Client: The target is a DUF6382 domain-containing protein from Lachnospiraceae.

Target sequence: MQIDYKRDLNHTYVILQEEKEPDTASYQIRMLLTNAIPGLLDCKIGKMDDKTLFYYEVTSKQSLQSVFEQRSIGAEALRKLFEQLLDLLEELGQYLLAPDGLVLQPELVFADANLENFSFCYLPGKQGHTGCFQKQIRELMEYLLPKLDHQEQDAVVLGYGLYREISAEIFSVEMIQALLYQTGKEKKETTEQEGKERPRACLKNI

Starting nanobody, numbered sequentially along the chain: DVQLQASGGGSVQAGGSLRLSCVASQNISRFRRVGWYRQVPGSQRERVALIWGDRTHYAGSVEGRFTISRDNAKNSIYLQMNNLKPEDSAVYYCRAKRALAYWGQGTQVTVSS

Predicted complex (target, then binder):
């Protein structure tokens, strides 16, 4: 897969080209071009030298690779990223699109400047392969683990908890949702355990 | 646990308007995904309108006629429905989601021809 960027005065695009020429009459491409699918970047198709190019509008957004090159990720951003990714799985189901078409490489997942909204590329390809989605989400989490803000216990707890669930033999959306819900509830309460602590008492009594 | 209370339904003639409201028991500013769904008996619930972060999305059958909005200060989600048609008759449910989804109890909309 080839990745390029194009900028003009008012717009920035990421351009994706698959090694094999896609079927541009496919159901998946028609859905992408005729619908504004929540959570996905706006997509259009162009041709250059008889090659099909997928243009994704990324104006005013940065890739996760760019954002986290020089900074760490905290619990709130990590939670929002994974909540939005799971919400996107629900949306893909509404359009009968397989999750394996998602592109979860850090250089191709995009965020706004305040890390509130995350946007994803969908690239139709070969038929869905469950291992492809689970492998991609695991690799994304492996990219994020060394970027965790280790001064923030909630980020460490959430990050390693997500990695454990994503790496399980059987991927469970429900288990990930439960983890995201639990970590979102501590805002007002004293943090029970932390942390640095060591670990001993930090295991939740869930 | 978040409770949602939907209201504003009623009977109206075709071409008329209604405004649905949904009031949350807790601060809804945390919910970046809020929406309205509708259901007629014997059918699956269908999504009508959605706020996802700072963007809105509509079912094709209602685009241009319905407007979803939210007021975080009032913990409320709204659906303005204009130029109503008999096919818009249904029970309307609000939904708010963060990690988990929460549903309102529904409010009946009946549009007579």
């Amino acid at each position: 897969m080839q990745i390029d960027y194009k900028r003009d005065l008012n717009h920035t695009y990421v351009i994706l080209q698959e090694e094999k020429e896609p079927d541009t009459a496919s159901y998946q491409i028609r859905m992408l071009l005729t619908n504004a699918i929540p959570g996905l970047l706006d997509c259009k198709i162009g041709k250059m030298d008889d090659k099909t190019l997928f243009y994704y509008e990324v104006t005013s957004k940065q890739s996760l690779q760019s954002v986290f090159e020089q900074r760490s990720i905290g619990a709130e951003a990590l939670r929002k990223l994974f909540e939005q990714l799971l919400d996107l799985l629900e949306e893909l189901g509404q359009y009968l699109l397989a999750p394996d078409g998602l592109v979860l490489q850090p250089e191709l997942v995009f965020a706004d400047a305040n890390l509130e909204n995350f946007s994803f590329c969908y690239l139709p390809g070969k038929q869905g392969h469950t291992g492809c989605f689970q492998k991609q989400i695991r690799e994304l989490m492996e990219y994020l683990l060394p970027k965790l803000d280790h001064q923030e216990q909630d980020a460490v707890v959430l990050g390693y908890g997500l990695y454990r669930e994503i790496s399980a033999e059987i991927f469970s959306v429900e288990m990930i949702q439960a983890l995201l819900y639990q970590t979102g509830k501590e805002k007002k309460e004293t943090t029970e355990q932390e942390g640095k602590e060591r670990p001993r008492a930090c295991l939740k009594n869930i | 646990d978040v409770q949602l209370q939907a209201s504003g339904g009623g009977s109206v003639q075709a071409g008329g308007s209604l405004r649905l409201s949904c009031v949350a028991s807790q601060n809804i500013s945390r919910f970046r995904r809020v929406g309205w769904y509708r259901q007629v008996p014997g059918s699956q619930r269908e999504r009508v309108a959605l706020i996802w972060g700072d963007r809105t999305h509509y079912a094709g059958s209602v685009e241009g006629r319905f407007t979803i909005s939210r007021d975080n200060a009032k913990n409320s989600i709204y659906l303005q429905m204009n130029n109503l048609k008999p096919e818009d008759s249904a029970v309307y449910y609000c939904r708010a989601k963060r990690a988990l989804a929460y549903w309102g109890q529904g409010t009946q909309v009946t549009v007579s021809s």

Consultant: Every structure and outcome here is a computed prediction, and none comes from measurement.

Client: How does the K97N substitution, in the binder's CDR3, alter the interaction?

Consultant: The predicted interaction is diminished. K97 forms a salt bridge with the target's D87, whereas asparagine offers only a hydrogen bond. A neutral partner probably suits that acidic residue less well. The starting design remains the baseline.

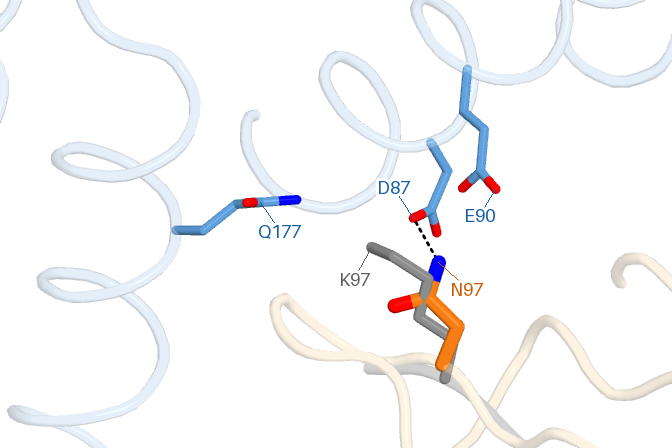
K97N beside the target's D87, E90 and Q177, with the old side chain in gray, the new one in orange and target residues in blue. The close-ups each come from a single predicted structure, whose polar contacts are dashed; the discussion ignores those that don't recur across predictions.

Client: Does binding rise after R33Y, in CDR1?

Consultant: No, predicted binding falls. R33 pairs its charge with the target's D87, E90 and E91. Tyrosine rests against D87 but loses those salt bridges, and the binder's W52 loses contact with D87 and E91. In this setting, the ring apparently cannot make up for the missing charge.

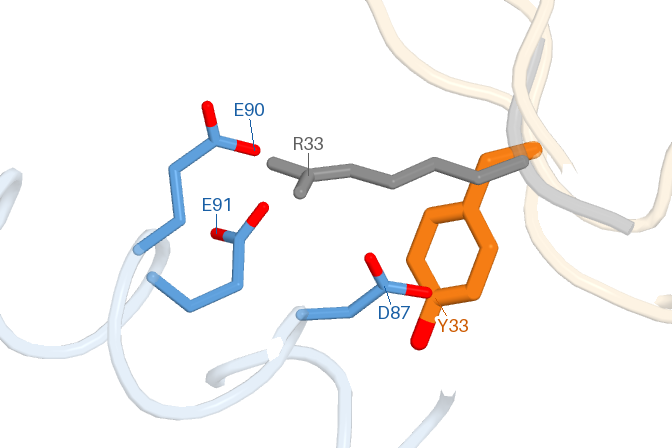
R33Y with the target's D87, E90 and E91.

Client: If we swap in K97G, does the binder hold on any differently?

Consultant: Yes, it is predicted to lose much of its hold, and no reliable binding arrangement emerges. Glycine has no side chain to reach the target's D87, and it may also make CDR3 floppier.

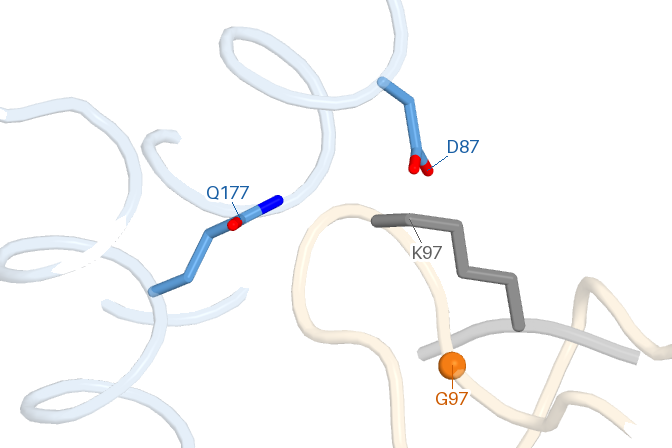
K97G with the target's D87 and Q177.

Client: Should Y102G, in CDR3, be avoided?

Consultant: Yes, predicted binding drops sharply. Y102 only grazes the target's Y181, yet with glycine the binder cannot be placed with confidence. So faint a contact doesn't explain the loss; perhaps the ring supports the loop's shape.

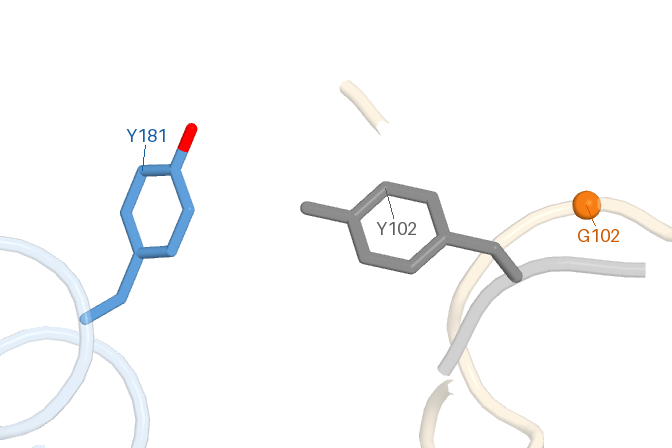
Y102G laid onto the earlier design's pose, with the target's Y181.

Client: Does G53F, in CDR2, make this a weaker binder?

Consultant: Not weaker; stronger, in the predictions. Glycine hardly reaches the target's N117, while phenylalanine lies against Q84, E116 and N117, probably covering surface that was unused. The binder repositions, and its framework residue R47 meets the target's Q94. It also gives up the hydrogen bond from R32 to N117, the salt bridge from R33 to D87 and the contact of W52 with L88. G53F joins the baseline.

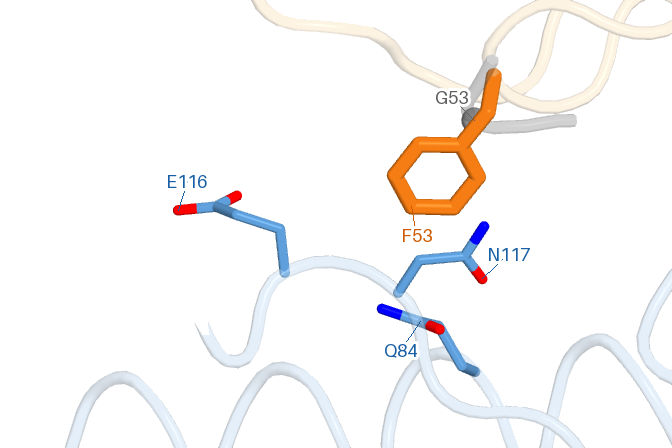
G53F with the target's Q84, E116 and N117.

Client: I'm planning to introduce L50P in CDR2. What happens to binding?

Consultant: Predicted binding decreases greatly, with no dependable placement on the target. L50 makes a hydrophobic contact with the target's P38. Proline has less reach and lacks a backbone amide hydrogen, so it may both remove that contact and distort the binder's strand.

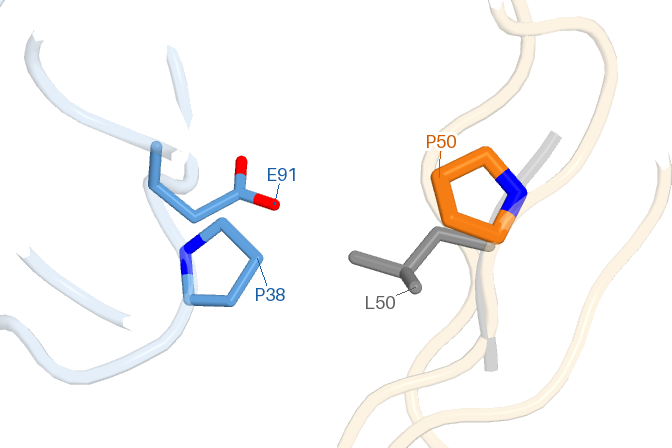
L50P with the target's P38 and E91.

Client: How does L100P, in CDR3, alter the interaction?

Consultant: The modelled interaction is greatly diminished. Proline still sits against the target's Y181, as leucine does, but the binder's neighboring A99 comes away from L180 and Y181. K97 gains a salt bridge to the target's E90, evidently too little compensation. Proline's constrained backbone probably bends the loop away from this hydrophobic patch.

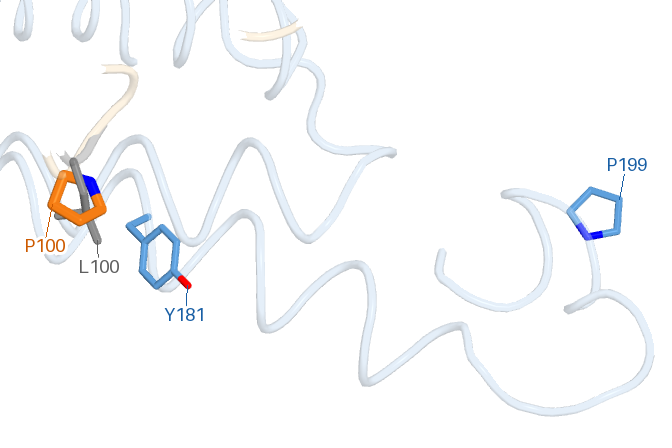
L100P with the target's Y181 and P199.

Client: Does binding rise after R32P, in CDR1?

Consultant: No, it is predicted to fall. In this baseline R32 forms a salt bridge with the target's E116, though it also lies near the like-charged K80. Proline makes no lasting contact, and the binder shifts. Its R33 trades packing on D87 for a salt bridge and backbone hydrogen bond there, plus packing on E90, while R47 leaves Q94 and W52 leaves E91. Arginine seems worth keeping despite the nearby positive charge.

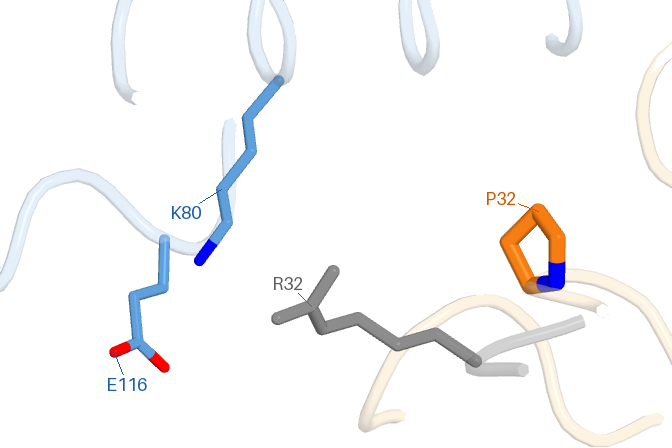
R32P with the target's K80 and E116.

Client: With Y102W, does the binder hold on any differently?

Consultant: Not really; the prediction is about the same as before. Tryptophan settles against the target's Y181, which tyrosine only brushes. The binder's R33 and A99 also gain packing on E91 and E83, respectively. Added contact need not bring a benefit, and either aromatic ring seems adequate where glycine is not. The baseline keeps Y102.

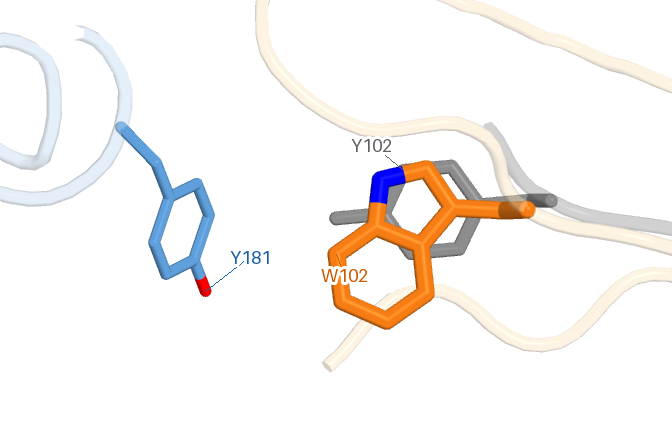
Y102W with the target's Y181.

Client: Should K97N be avoided now that F53 is present?

Consultant: Yes, predicted binding drops, this time steeply. Again the salt bridge to the target's D87 becomes a hydrogen bond, and the binder's R47 also loses Q94. K97 may matter more now that R33 no longer pairs its charge with D87.

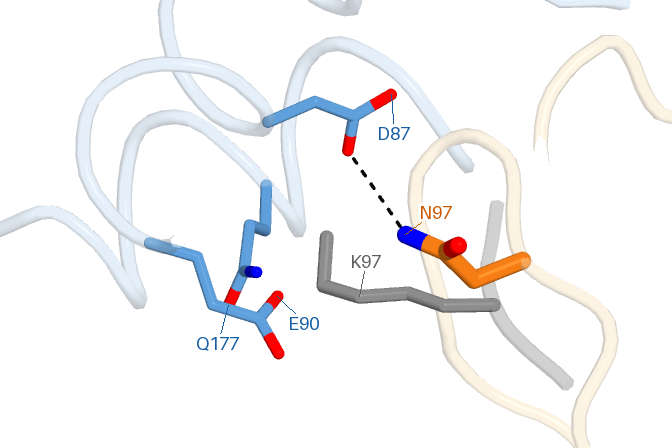
K97N in the F53 design, with the target's D87, E90 and Q177.

Client: Does R33Y make the current baseline a weaker binder?

Consultant: Not weaker, just roughly equivalent in the predictions. The salt bridges to the target's E90 and E91 go, as does R47's contact with Q94. But tyrosine now lies along D87, E90 and E91 and hydrogen-bonds to E91, which plausibly offsets the loss. The same substitution can fare differently once the binder's position changes. R33 stays at this step.

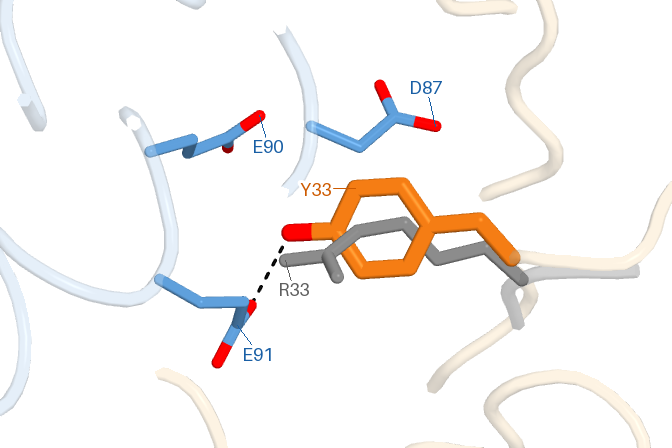
R33Y in the F53 design, with the target's D87, E90 and E91.

Client: I'm planning to introduce R32M. What happens to binding?

Consultant: Predicted binding decreases heavily, and the complex has no trustworthy arrangement. Methionine is long and flexible but cannot form arginine's salt bridge to the target's E116. Together with the proline result, this suggests that position 32 needs its charge.

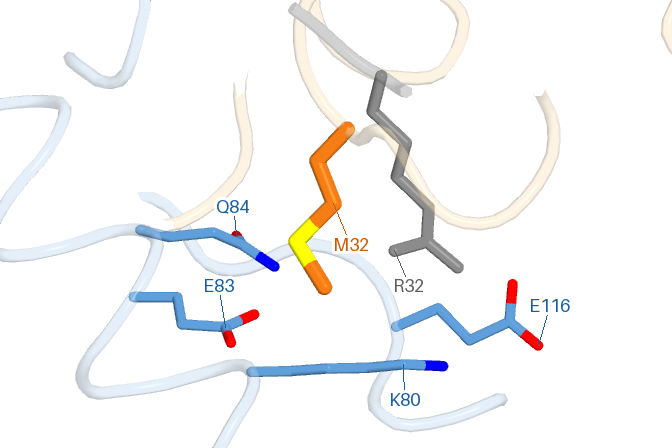
R32M with the target's K80, E83, Q84 and E116.

Client: How does R33K alter the interaction?

Consultant: The predicted interaction is enhanced. Lysine keeps arginine's salt bridges to the target's E90 and E91 and its packing on D87, and adds packing on E91. Elsewhere in the binder, W52 regains L88, K97 nestles against D87, and R47 exchanges Q94 for a hydrogen bond to Y95. The smaller charged tip may let these neighbors fit better. The baseline now carries G53F and R33K.

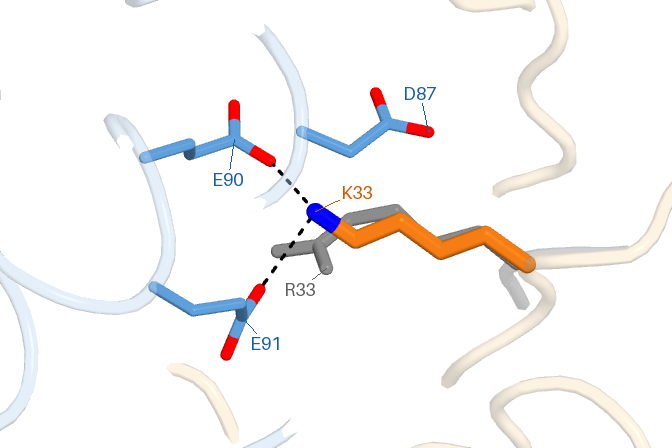
R33K with the target's D87, E90 and E91.

Client: Does binding rise after R95K, in CDR3?

Consultant: No, computed binding falls a long way. Lysine preserves the salt bridge to the target's E90, but the binder's K33 loses its packing on E91 and W52 slips off L88. Those changes hardly account for the size of the drop. Arginine's reach or its broad hydrogen-bonding tip may be needed here.

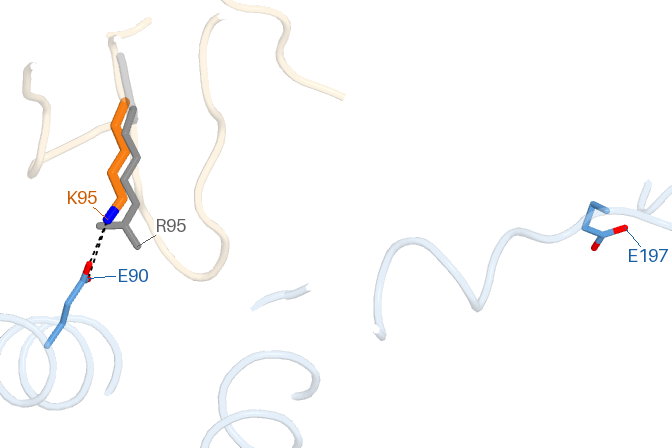
R95K with the target's E90 and E197.

Client: With R95M instead, does the binder hold on any differently?

Consultant: Yes, it is expected to hold far less well. Methionine has no consistent contact with the target. The binder's K97 picks up a salt bridge to E90, but K33 and W52 lose the same packing as in the previous step. Neither charge nor a long side chain alone appears to replace R95.

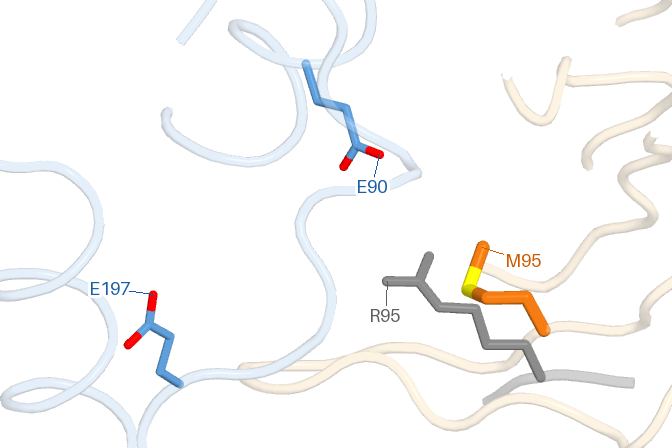
R95M with the target's E90 and E197.

Client: Should R98Y, in CDR3, be avoided?

Consultant: Yes, predicted binding drops substantially. In this baseline R98 forms a salt bridge with the target's E186, while tyrosine merely skims K80 and E83. The binder moves, K33 loses its packing on D87 and E91, and A99 leaves L180. Arginine may help orient the loop among the target's acidic residues.

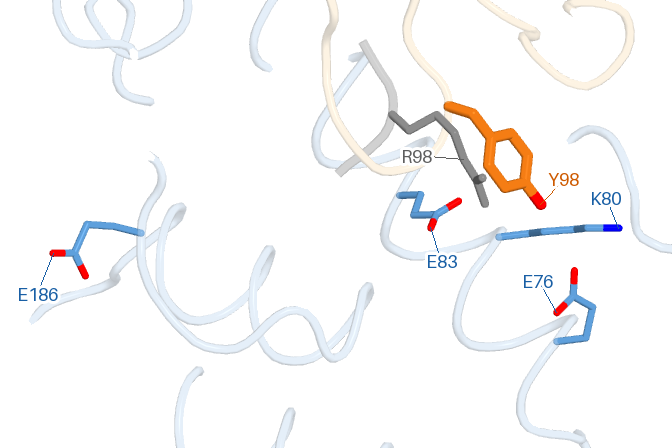
R98Y with the target's E76, K80, E83 and E186.

Client: Does W52Y, in CDR2, make this a weaker binder?

Consultant: No, it is predicted to be stronger. Tryptophan touches the target's P38, G39, D87, L88 and E91, whereas tyrosine keeps only P38 and D87. The binder resettles: A99 gains a backbone hydrogen bond to Q177, and R47 returns from Y95 to Q94. Meanwhile K33 and K97 lose packing on E91 and D87, respectively, and the binder's R30 approaches the like-charged K188. The contacts give no clear explanation, though the smaller ring may allow a better overall fit. W52Y joins the baseline.

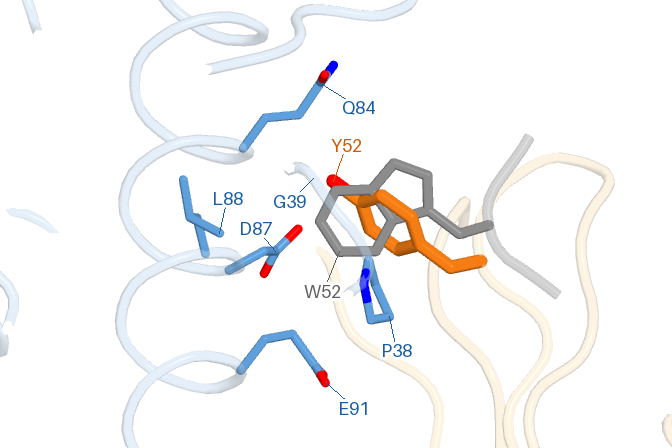
W52Y with the target's P38, G39, Q84, D87, L88 and E91.

Client: I'm planning to introduce R55N in CDR2. What happens to binding?

Consultant: Predicted binding essentially stays put. The salt bridge to the target's D42 disappears, and asparagine finds no stable partner. As the binder shifts, A99 loses E83, but R30 moves away from K188. That relief may balance the losses, or the bridge may contribute little. The baseline keeps R55.

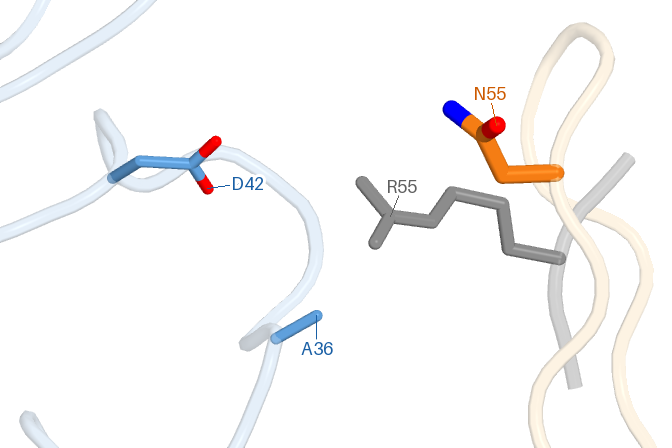
R55N with the target's A36 and D42.

Client: Which design is best overall?

Consultant: The one carrying R33K, W52Y and G53F. It is predicted to bind far better than the start, with a confidently modelled interface.

Final sequence: DVQLQASGGGSVQAGGSLRLSCVASQNISRFRKVGWYRQVPGSQRERVALIYFDRTHYAGSVEGRFTISRDNAKNSIYLQMNNLKPEDSAVYYCRAKRALAYWGQGTQVTVSS

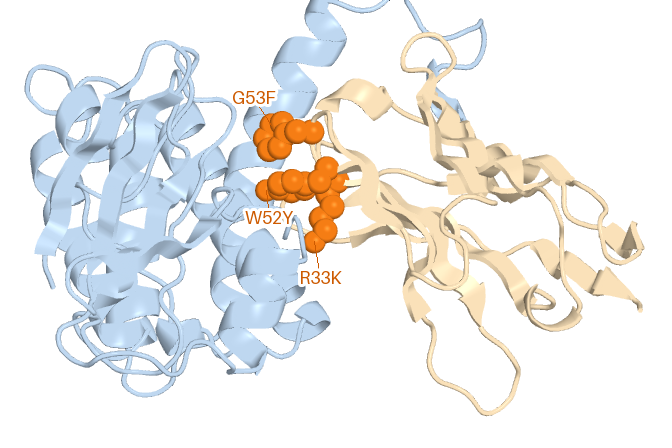
The whole final complex, with the target in pale blue, the binder in pale orange and the side chains that differ from the start as orange spheres.

Client: What does this target want from a binder?

Consultant: The predictions favor positive side chains facing its acidic helix. In the final design, the binder's R32 pairs with E83 and D87, K33 with E90 and E91, R95 with E90, K97 with D87, and framework R47 with E91. The particular residue matters: lysine is preferred at 33, but arginine at 95. Arginine is also favored over tyrosine at 98, although it has no steady partner in the final model.

Around those charges, the predictions favor well-fitted packing: phenylalanine at 53 against the target's Q84, E116 and N117, tyrosine at 52 and leucine at 50 against P38, and A99 and L100 against the patch around Y181. Position 102 accepts either tyrosine or tryptophan, and the charge at 55 appears dispensable.

They argue against removing the charge at binder positions 32, 95, 97 or 98, against proline at 32, 50 or 100, and against glycine at 97 or 102.